User: The target is an MSP domain-containing protein from Strongyloidea.

Target sequence: MDDGIICFQNPRLPLLVKSGVTRHWMSNLSDRKLNYKLTLENPNSCFSLDPGQVSGEIGERAHISLIITRKPGPGKEDKMTIEYNGALNGKTIVRMVPVD

Starting nanobody, numbered sequentially along the chain: QVQLQESGGGLVQAGGSLRLSCTTSGFTSSIFVMSWFRQAPGEEREFVGAIVTSIGSPDYADSVKGRFTISRDNAKNTFYLQMNSLKTEDTAVYYCAALTSTDYSVHSYNGYDYWGQGTQVTVSS

A model of the two together, with the target as the first chain:
């Protein structure tokens, strides 16, 4: 579910994550530059984010290629909280679903 | 050849029901999502509903929730959209779509890897 501001490629879908290292297009759909912060809800998650990308800036109508690493083996769902601030402030939550 | 083929469209009176089918063939990789979209004349393609194969429970657009149901028959490689309590606003070409990749390197919002050719649904008053 997205709020029309920061989202992934398929906003009606959970974020589908294969085992290993994969890349996911996170976009700022607004016309304002934003600061963002990403947090995974499960402290024992099978997913991990690139440390250099867990926070930063994302320009108006811009995107980043978010790197997600998933441990080998079966995984469990997690949730990513996306907080953003600047010209706009908000929060959204994305389900992360392991697929094989 | 990878194919999605819709069928089951037609003319139906408001309040009626119709079931659309989407038959898949030729896929060599896993299908992670099957979705229905629709497009009325002069409008952009609109999300109707999706099923993520690993989860199994469908998600729907608010405009169709409670009236439309998505289901699968894995033995027949077929994905269904059951449409009940049809309204004239449901008139559109309905498309099925499949997502087989999880990595994205293109600036396409709501991109799916494969699309069917569409089937016309016309709801008369």

All structures, and all verdicts on whether binding rises, falls or holds, are computed rather than measured.

What happens with Ala50Ile and Val52Ile in the binder?

Expert: In CDR2, Ala50 grazes target Leu13 and Val52 rests against target Pro14. The mutant ranks lower than the starting design, which remains the parent sequence. No reliable pose emerges, so crowding by the larger side chains is only a possibility.

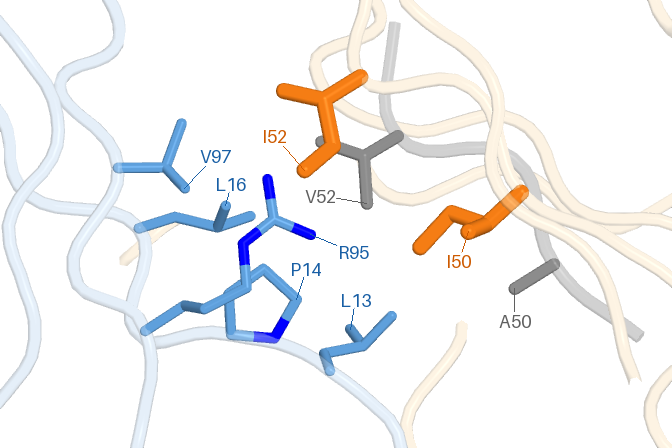
Ala50Ile and Val52Ile near target Leu13 and Pro14, with old side chains gray, new ones orange and target residues blue. Here and below, any dashes link polar atoms that lie close in one sampled model; the discussion ignores those that don't recur across predictions.

User: What about His107Phe with Tyr112Thr?

Expert: Both sit in CDR3, where His107 has no lasting target contact and Tyr112 brushes target Asn10 and Leu13. This pair is far inferior by the score and cannot be placed with confidence. Such faint contacts do not explain the drop.

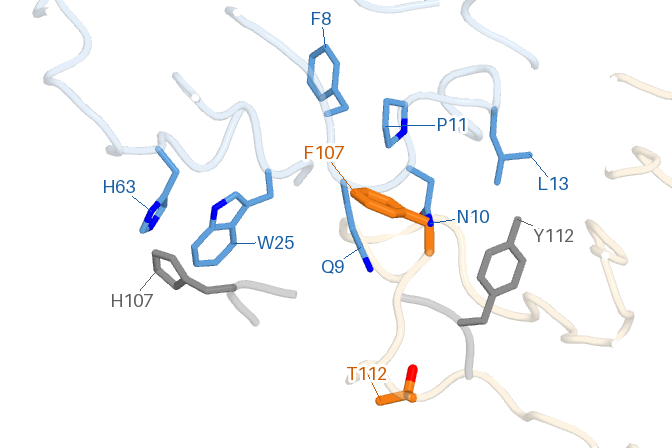
His107Phe and Tyr112Thr, overlaid on the parent pose, near target Asn10 and Leu13.

User: And Phe32His with Asp59Tyr?

Expert: Phe32 in CDR1 lies against target Lys18 and Val99, while Asp59 in CDR2 forms a salt bridge with target Arg12. The mutant ranks far lower. Its pose is uncertain, but tyrosine cannot supply the negative charge for that bridge, which may contribute.

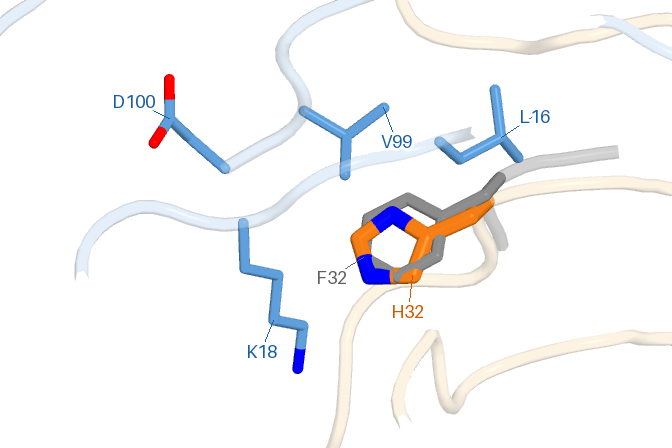
Phe32His beside target Lys18 and Val99.

User: What does Pro58Thr do?

Expert: Pro58 in CDR2 makes no consistent contact with the target. The mutant ranks higher and becomes the parent sequence. Thr58 only skims target Arg12 and Leu13, but the pose shifts. Binder Val52 moves from target Pro14 to Leu13 and Leu16, and binder Ser30 gains a hydrogen bond to the backbone of target Asp100. Binder Val33 and Phe47 lose their contacts with target Leu13 and Arg12, respectively. Removing proline's backbone constraint may let CDR2 settle better on the target's hydrophobic residues.

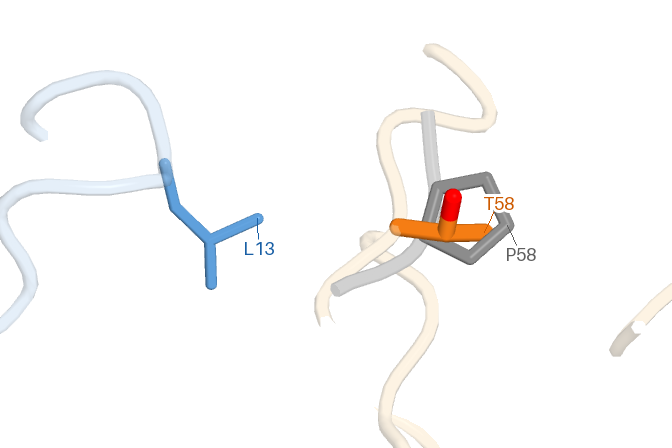
Pro58Thr near target Leu13, with the old binder overlaid on the new pose.

User: How do Phe32Ile and Ser105Asn fare?

Expert: Phe32 now contacts target Lys18, Val99 and Asp100, and Ser105 in CDR3 lightly touches target Gln9 and Asn10. The pair is superior by the score, and both substitutions are carried forward. Ile32 keeps target Lys18 and Val99, while Asn105 retains the same light contacts. Binder Thr100 gains a backbone hydrogen bond with target Lys18, and binder Ser30 loses its bond to target Asp100. A smaller hydrophobic residue at 32 may fit better, though neither substitution can be credited alone.

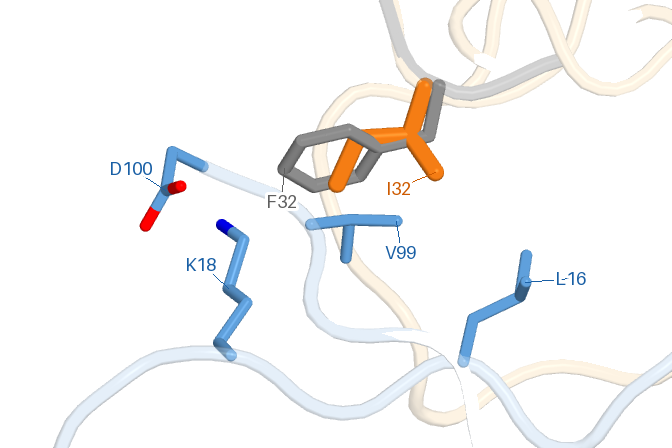
Phe32Ile with target Lys18, Val99 and Asp100.

User: What about Val52Gly with Asp103Ala?

Expert: Val52 nestles against target Leu13 and Leu16, and Asp103 in CDR3 just reaches target Gln9. The result ranks far lower, with no dependable pose. Glycine removes the side chain that meets both leucines, plausibly leaving a gap.

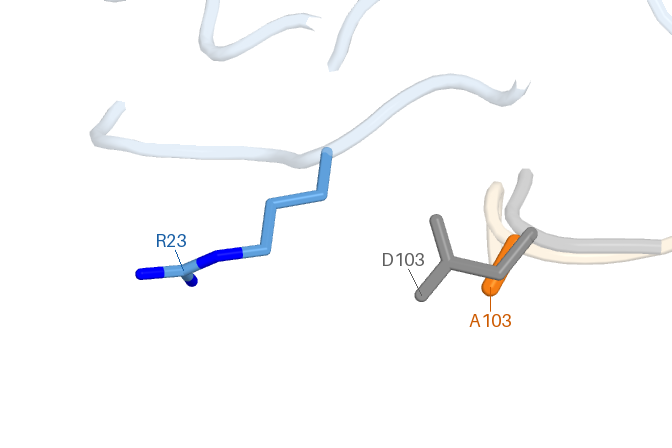
Asp103Ala, overlaid on the parent pose, with target Arg23.

User: And Thr102Asn with Asn105Arg?

Expert: Thr102 in CDR3 leans on target Leu16, and Asn105 grazes target Gln9 and Asn10. By the score, this mutant is inferior. Asn102 contacts target Lys18 instead of Leu16, while Arg105 stays peripheral. Losing threonine's methyl group beside the leucine may matter, but so may the added positive charge.

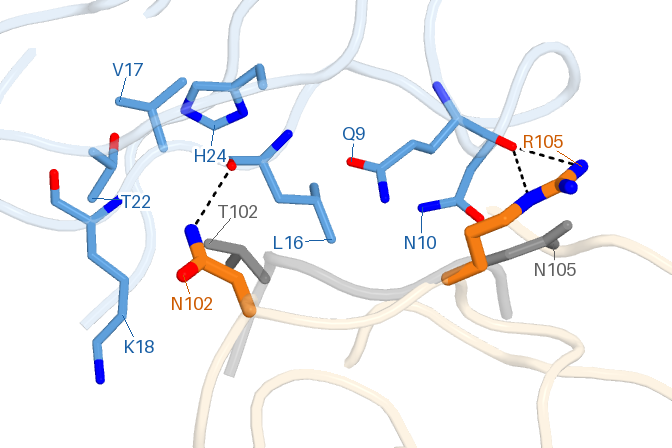
Thr102Asn and Asn105Arg with target Gln9, Asn10, Leu16 and Lys18.

User: How about Ser57Pro with Thr102Ile?

Expert: Ser57 in CDR2 sits against target Pro14, and Thr102 against target Leu16. Together the substitutions rank far lower. Pro57 still meets target Pro14, and Ile102 reaches target Leu16, Lys18 and Thr22, so the contacts do not explain the loss. Proline might strain CDR2.

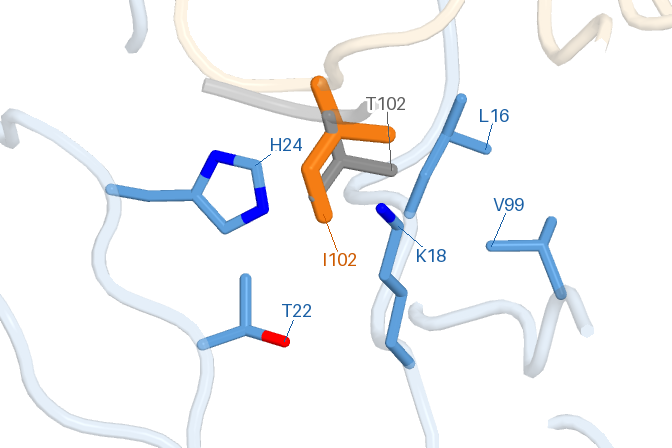
Thr102Ile among target Leu16, Lys18 and Thr22.

User: What comes of Ile55Val with Tyr104Ser?

Expert: Ile55 in CDR2 contacts target Val97, and Tyr104 in CDR3 makes a backbone hydrogen bond with target Asn10. This mutant ranks higher and is the new parent sequence. Val55 touches target Arg95 as well as Val97, and Ser104 keeps the backbone bond, which needs no aromatic ring. Binder Ser57 gains a hydrogen bond to target Arg95, and binder Asn105 settles against target Gln9. The smaller side chains may let both loops sit closer, although their separate effects are unknown.

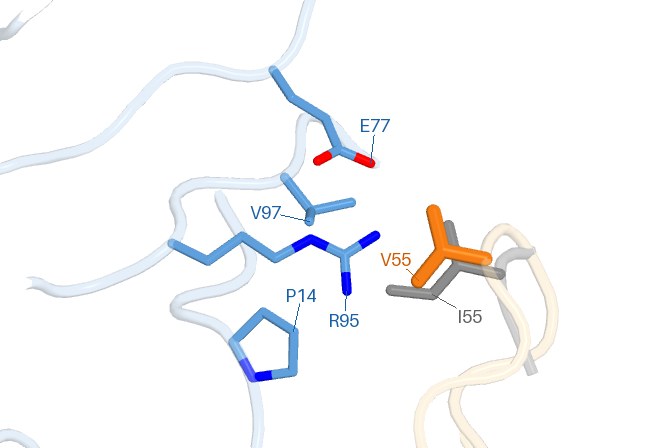
Ile55Val beside target Arg95 and Val97.

User: And Val52Phe with Thr102Tyr?

Expert: Val52 meets target Leu13 and Leu16, while Thr102 now touches target Leu16 and Lys18. The pair is far inferior by the score. No trustworthy pose results, perhaps because one or both rings are too bulky for the space around target Leu16.

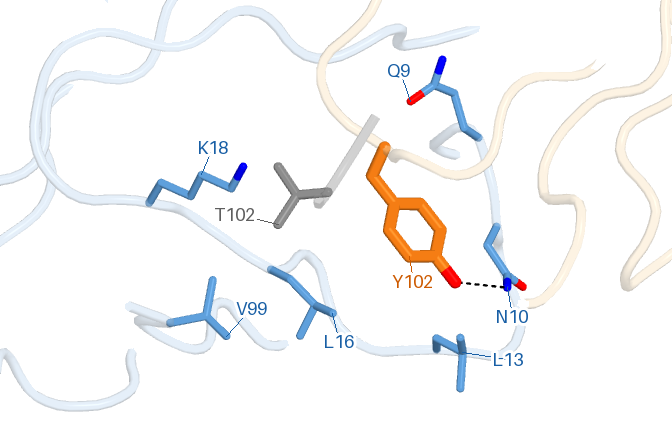
Thr102Tyr near target Leu16 and Lys18.

User: What about Ser30Tyr with Val52Trp?

Expert: Ser30 in CDR1 brushes target Asp100, and Val52 lies on target Leu13 and Leu16. The mutant ranks far lower, and its placement is unresolved. Tryptophan may overfill valine's space, though Tyr30 could also contribute.

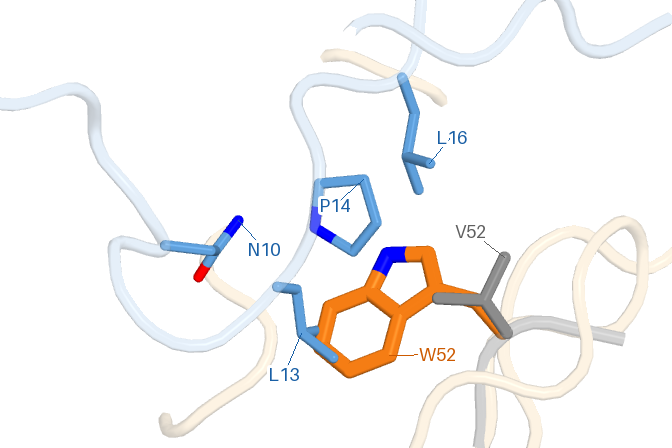
Val52Trp, overlaid on the parent pose, near target Leu13, Pro14 and Leu16.

User: What does Asp103Gly do alone?

Expert: Asp103 has only a glancing contact with target Gln9. The mutant ranks about level, and the parent sequence stays unchanged. Gly103 keeps that faint contact, suggesting the side chain adds little. That hints that Val52Gly is the costlier half of the earlier pair with Asp103Ala.

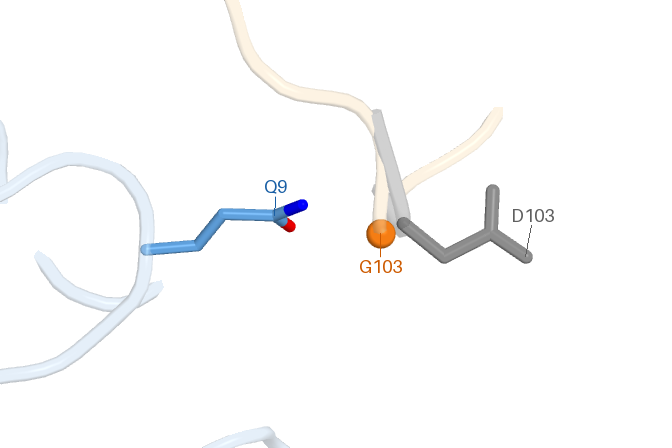
Asp103Gly beside target Gln9.

User: How do Ser57Phe and Thr58Asn fare?

Expert: Ser57 contacts target Pro14 and hydrogen-bonds to target Arg95, while Thr58 skims target Arg12 and Leu13. By the score, the mutant is far inferior. Phe57 spreads across target Arg12, Leu13 and Pro14 but lacks the hydrogen bond. Asn58 has no stable contact, and binder Val55 loses target Arg95. The added packing apparently fails to offset disengagement from that arginine, though Asn58 may share the blame.

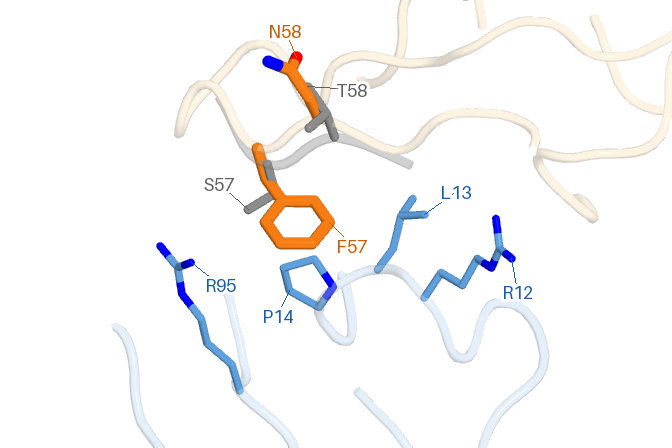
Ser57Phe and Thr58Asn with target Arg12, Leu13, Pro14 and Arg95.

User: And Thr102Asn with Val106Tyr?

Expert: Thr102 touches target Leu16 and Lys18. Val106 in CDR3 rests on target Asn10 and Leu13 and makes a backbone hydrogen bond with that asparagine. This combination ranks far lower and yields no reliable pose. Tyrosine may crowd valine's site, but Asn102 also appears in an earlier inferior mutant, so either could be responsible.

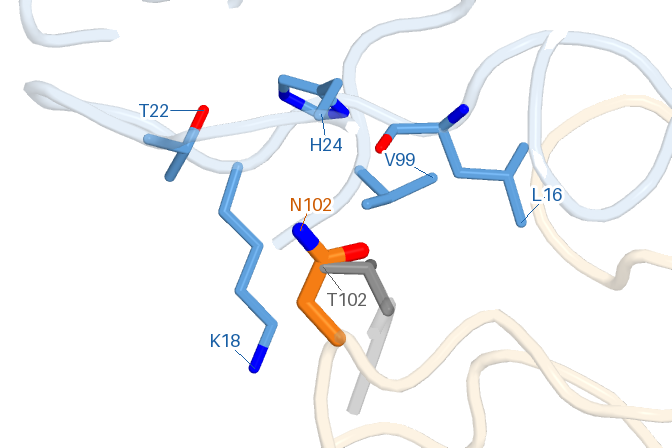
Thr102Asn, overlaid on the parent pose, near target Leu16 and Lys18.

User: What about Asp59Tyr by itself?

Expert: Asp59 lies against target Arg12 and Leu13, forming a salt bridge with the arginine. The substitution is far inferior by the score. The binder adopts a different pose, with Tyr59 on target Leu13 and Pro14 and the bridge gone. That charge pair probably helps hold the binder in position.

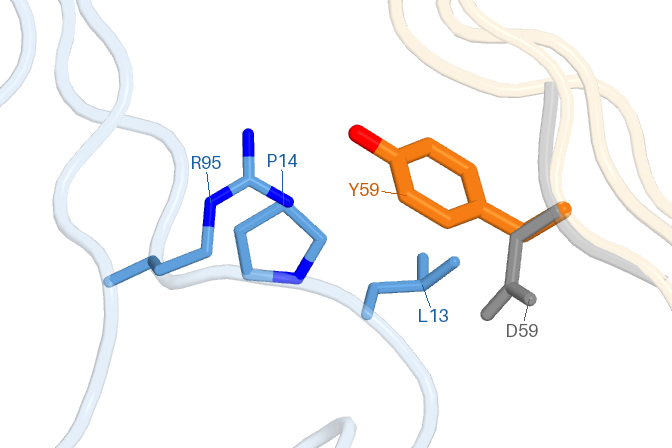
Asp59Tyr near target Leu13 and Pro14, with the old binder overlaid on the new pose.

User: And Val52Tyr by itself?

Expert: Val52 contacts target Leu13 and Leu16. With tyrosine there, the mutant ranks far lower and has no well-defined pose. This isolates position 52 and, alongside the paired mutants, suggests that the leucines suit a hydrophobic side chain of just valine's size.

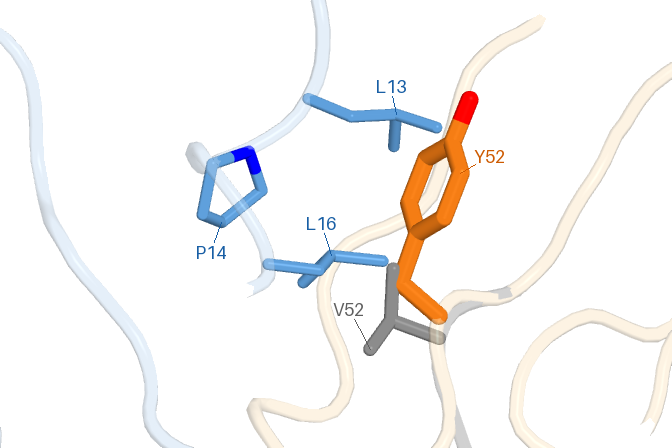
Val52Tyr, overlaid on the parent pose, beside target Leu13, Pro14 and Leu16.

User: What happens with Asp59Glu and Ser101Tyr?

Expert: Asp59 pairs with target Arg12 and touches target Leu13, while Ser101 in CDR3 grazes target Lys18. The mutant ranks lower. Glu59 still touches both of its target neighbours, but the salt bridge disappears, as does binder Tyr60's backbone hydrogen bond with target Arg12. Tyr101 still only grazes the lysine. Glutamate's extra length probably misplaces the charge, although its effect is not isolated.

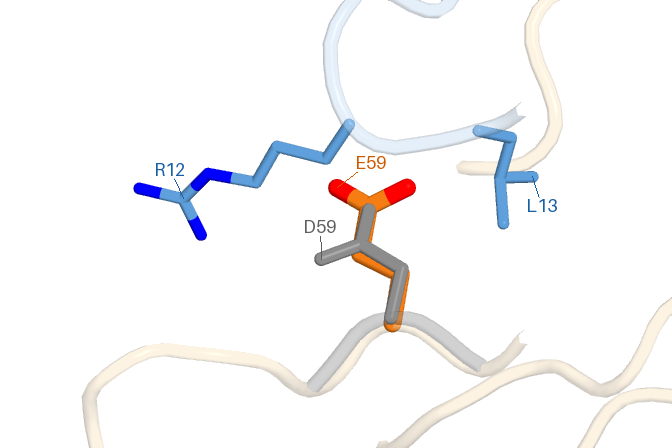
Asp59Glu with target Arg12 and Leu13.

User: How does Ser101Glu fare?

Expert: Ser101 makes only slight contact with target Lys18. The mutant is comparable by the score, so the parent sequence is retained. Glu101 forms a salt bridge with that lysine, while binder Val55 loses target Arg95. These effects may cancel, or the bridge may barely repay the cost of taking its charges out of water.

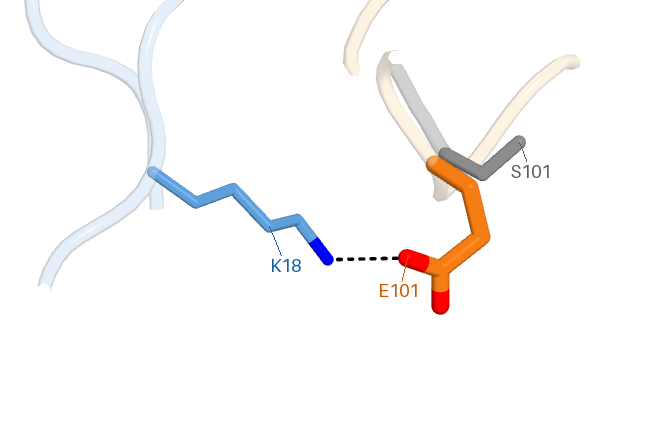
Ser101Glu beside target Lys18.

User: Which design ranks highest overall?

Expert: The one carrying Phe32Ile, Ile55Val, Pro58Thr, Tyr104Ser and Ser105Asn. It ranks far higher than the starting design, and its interface is predicted with confidence.

Its sequence: QVQLQESGGGLVQAGGSLRLSCTTSGFTSSIIVMSWFRQAPGEEREFVGAIVTSVGSTDYADSVKGRFTISRDNAKNTFYLQMNSLKTEDTAVYYCAALTSTDSNVHSYNGYDYWGQGTQVTVSS

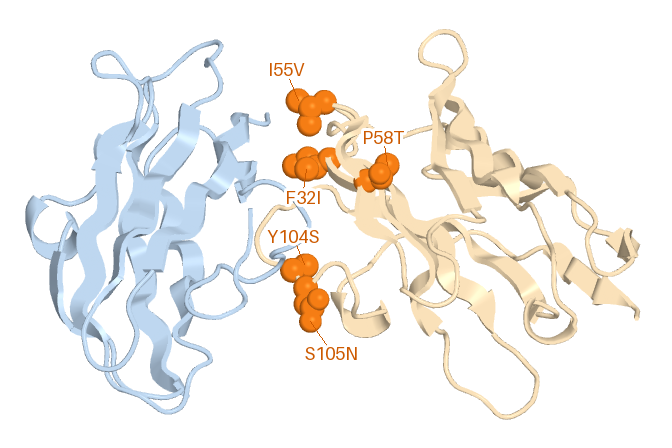
The whole final complex, with the target pale blue, the binder pale orange and side chains that differ from the start as orange spheres.

User: What does this target want from a binder?

Expert: The predictions favor compact side chains around target Leu13 and Leu16, supplied by binder Val52, Thr102 and Val106. They also favor a short acidic residue, binder Asp59, at target Arg12, supported by a salt bridge from framework Asp62 and a backbone hydrogen bond from framework Tyr60.

Around that core, modest hydrophobic residues appear to suit: binder Ile32 on target Val99, and binder Val55 on target Arg95 and Val97. The binder's small, polar Ser57 touches target Pro14 and bonds to target Arg95, and threonine is preferred over proline at neighbouring position 58. Backbone hydrogen bonds link binder Thr100 to target Lys18, and binder Ser104 and Val106 to target Asn10. Binder positions 101 and 103 tolerate some change.

The predictions disfavor tyrosine at binder position 52 or 59. On the weaker evidence of paired substitutions, they also disfavor otherwise resizing Val52, lengthening Asp59, replacing Thr102, or placing rings at 57 or 106. Extra contacts alone do not ensure stronger predicted binding.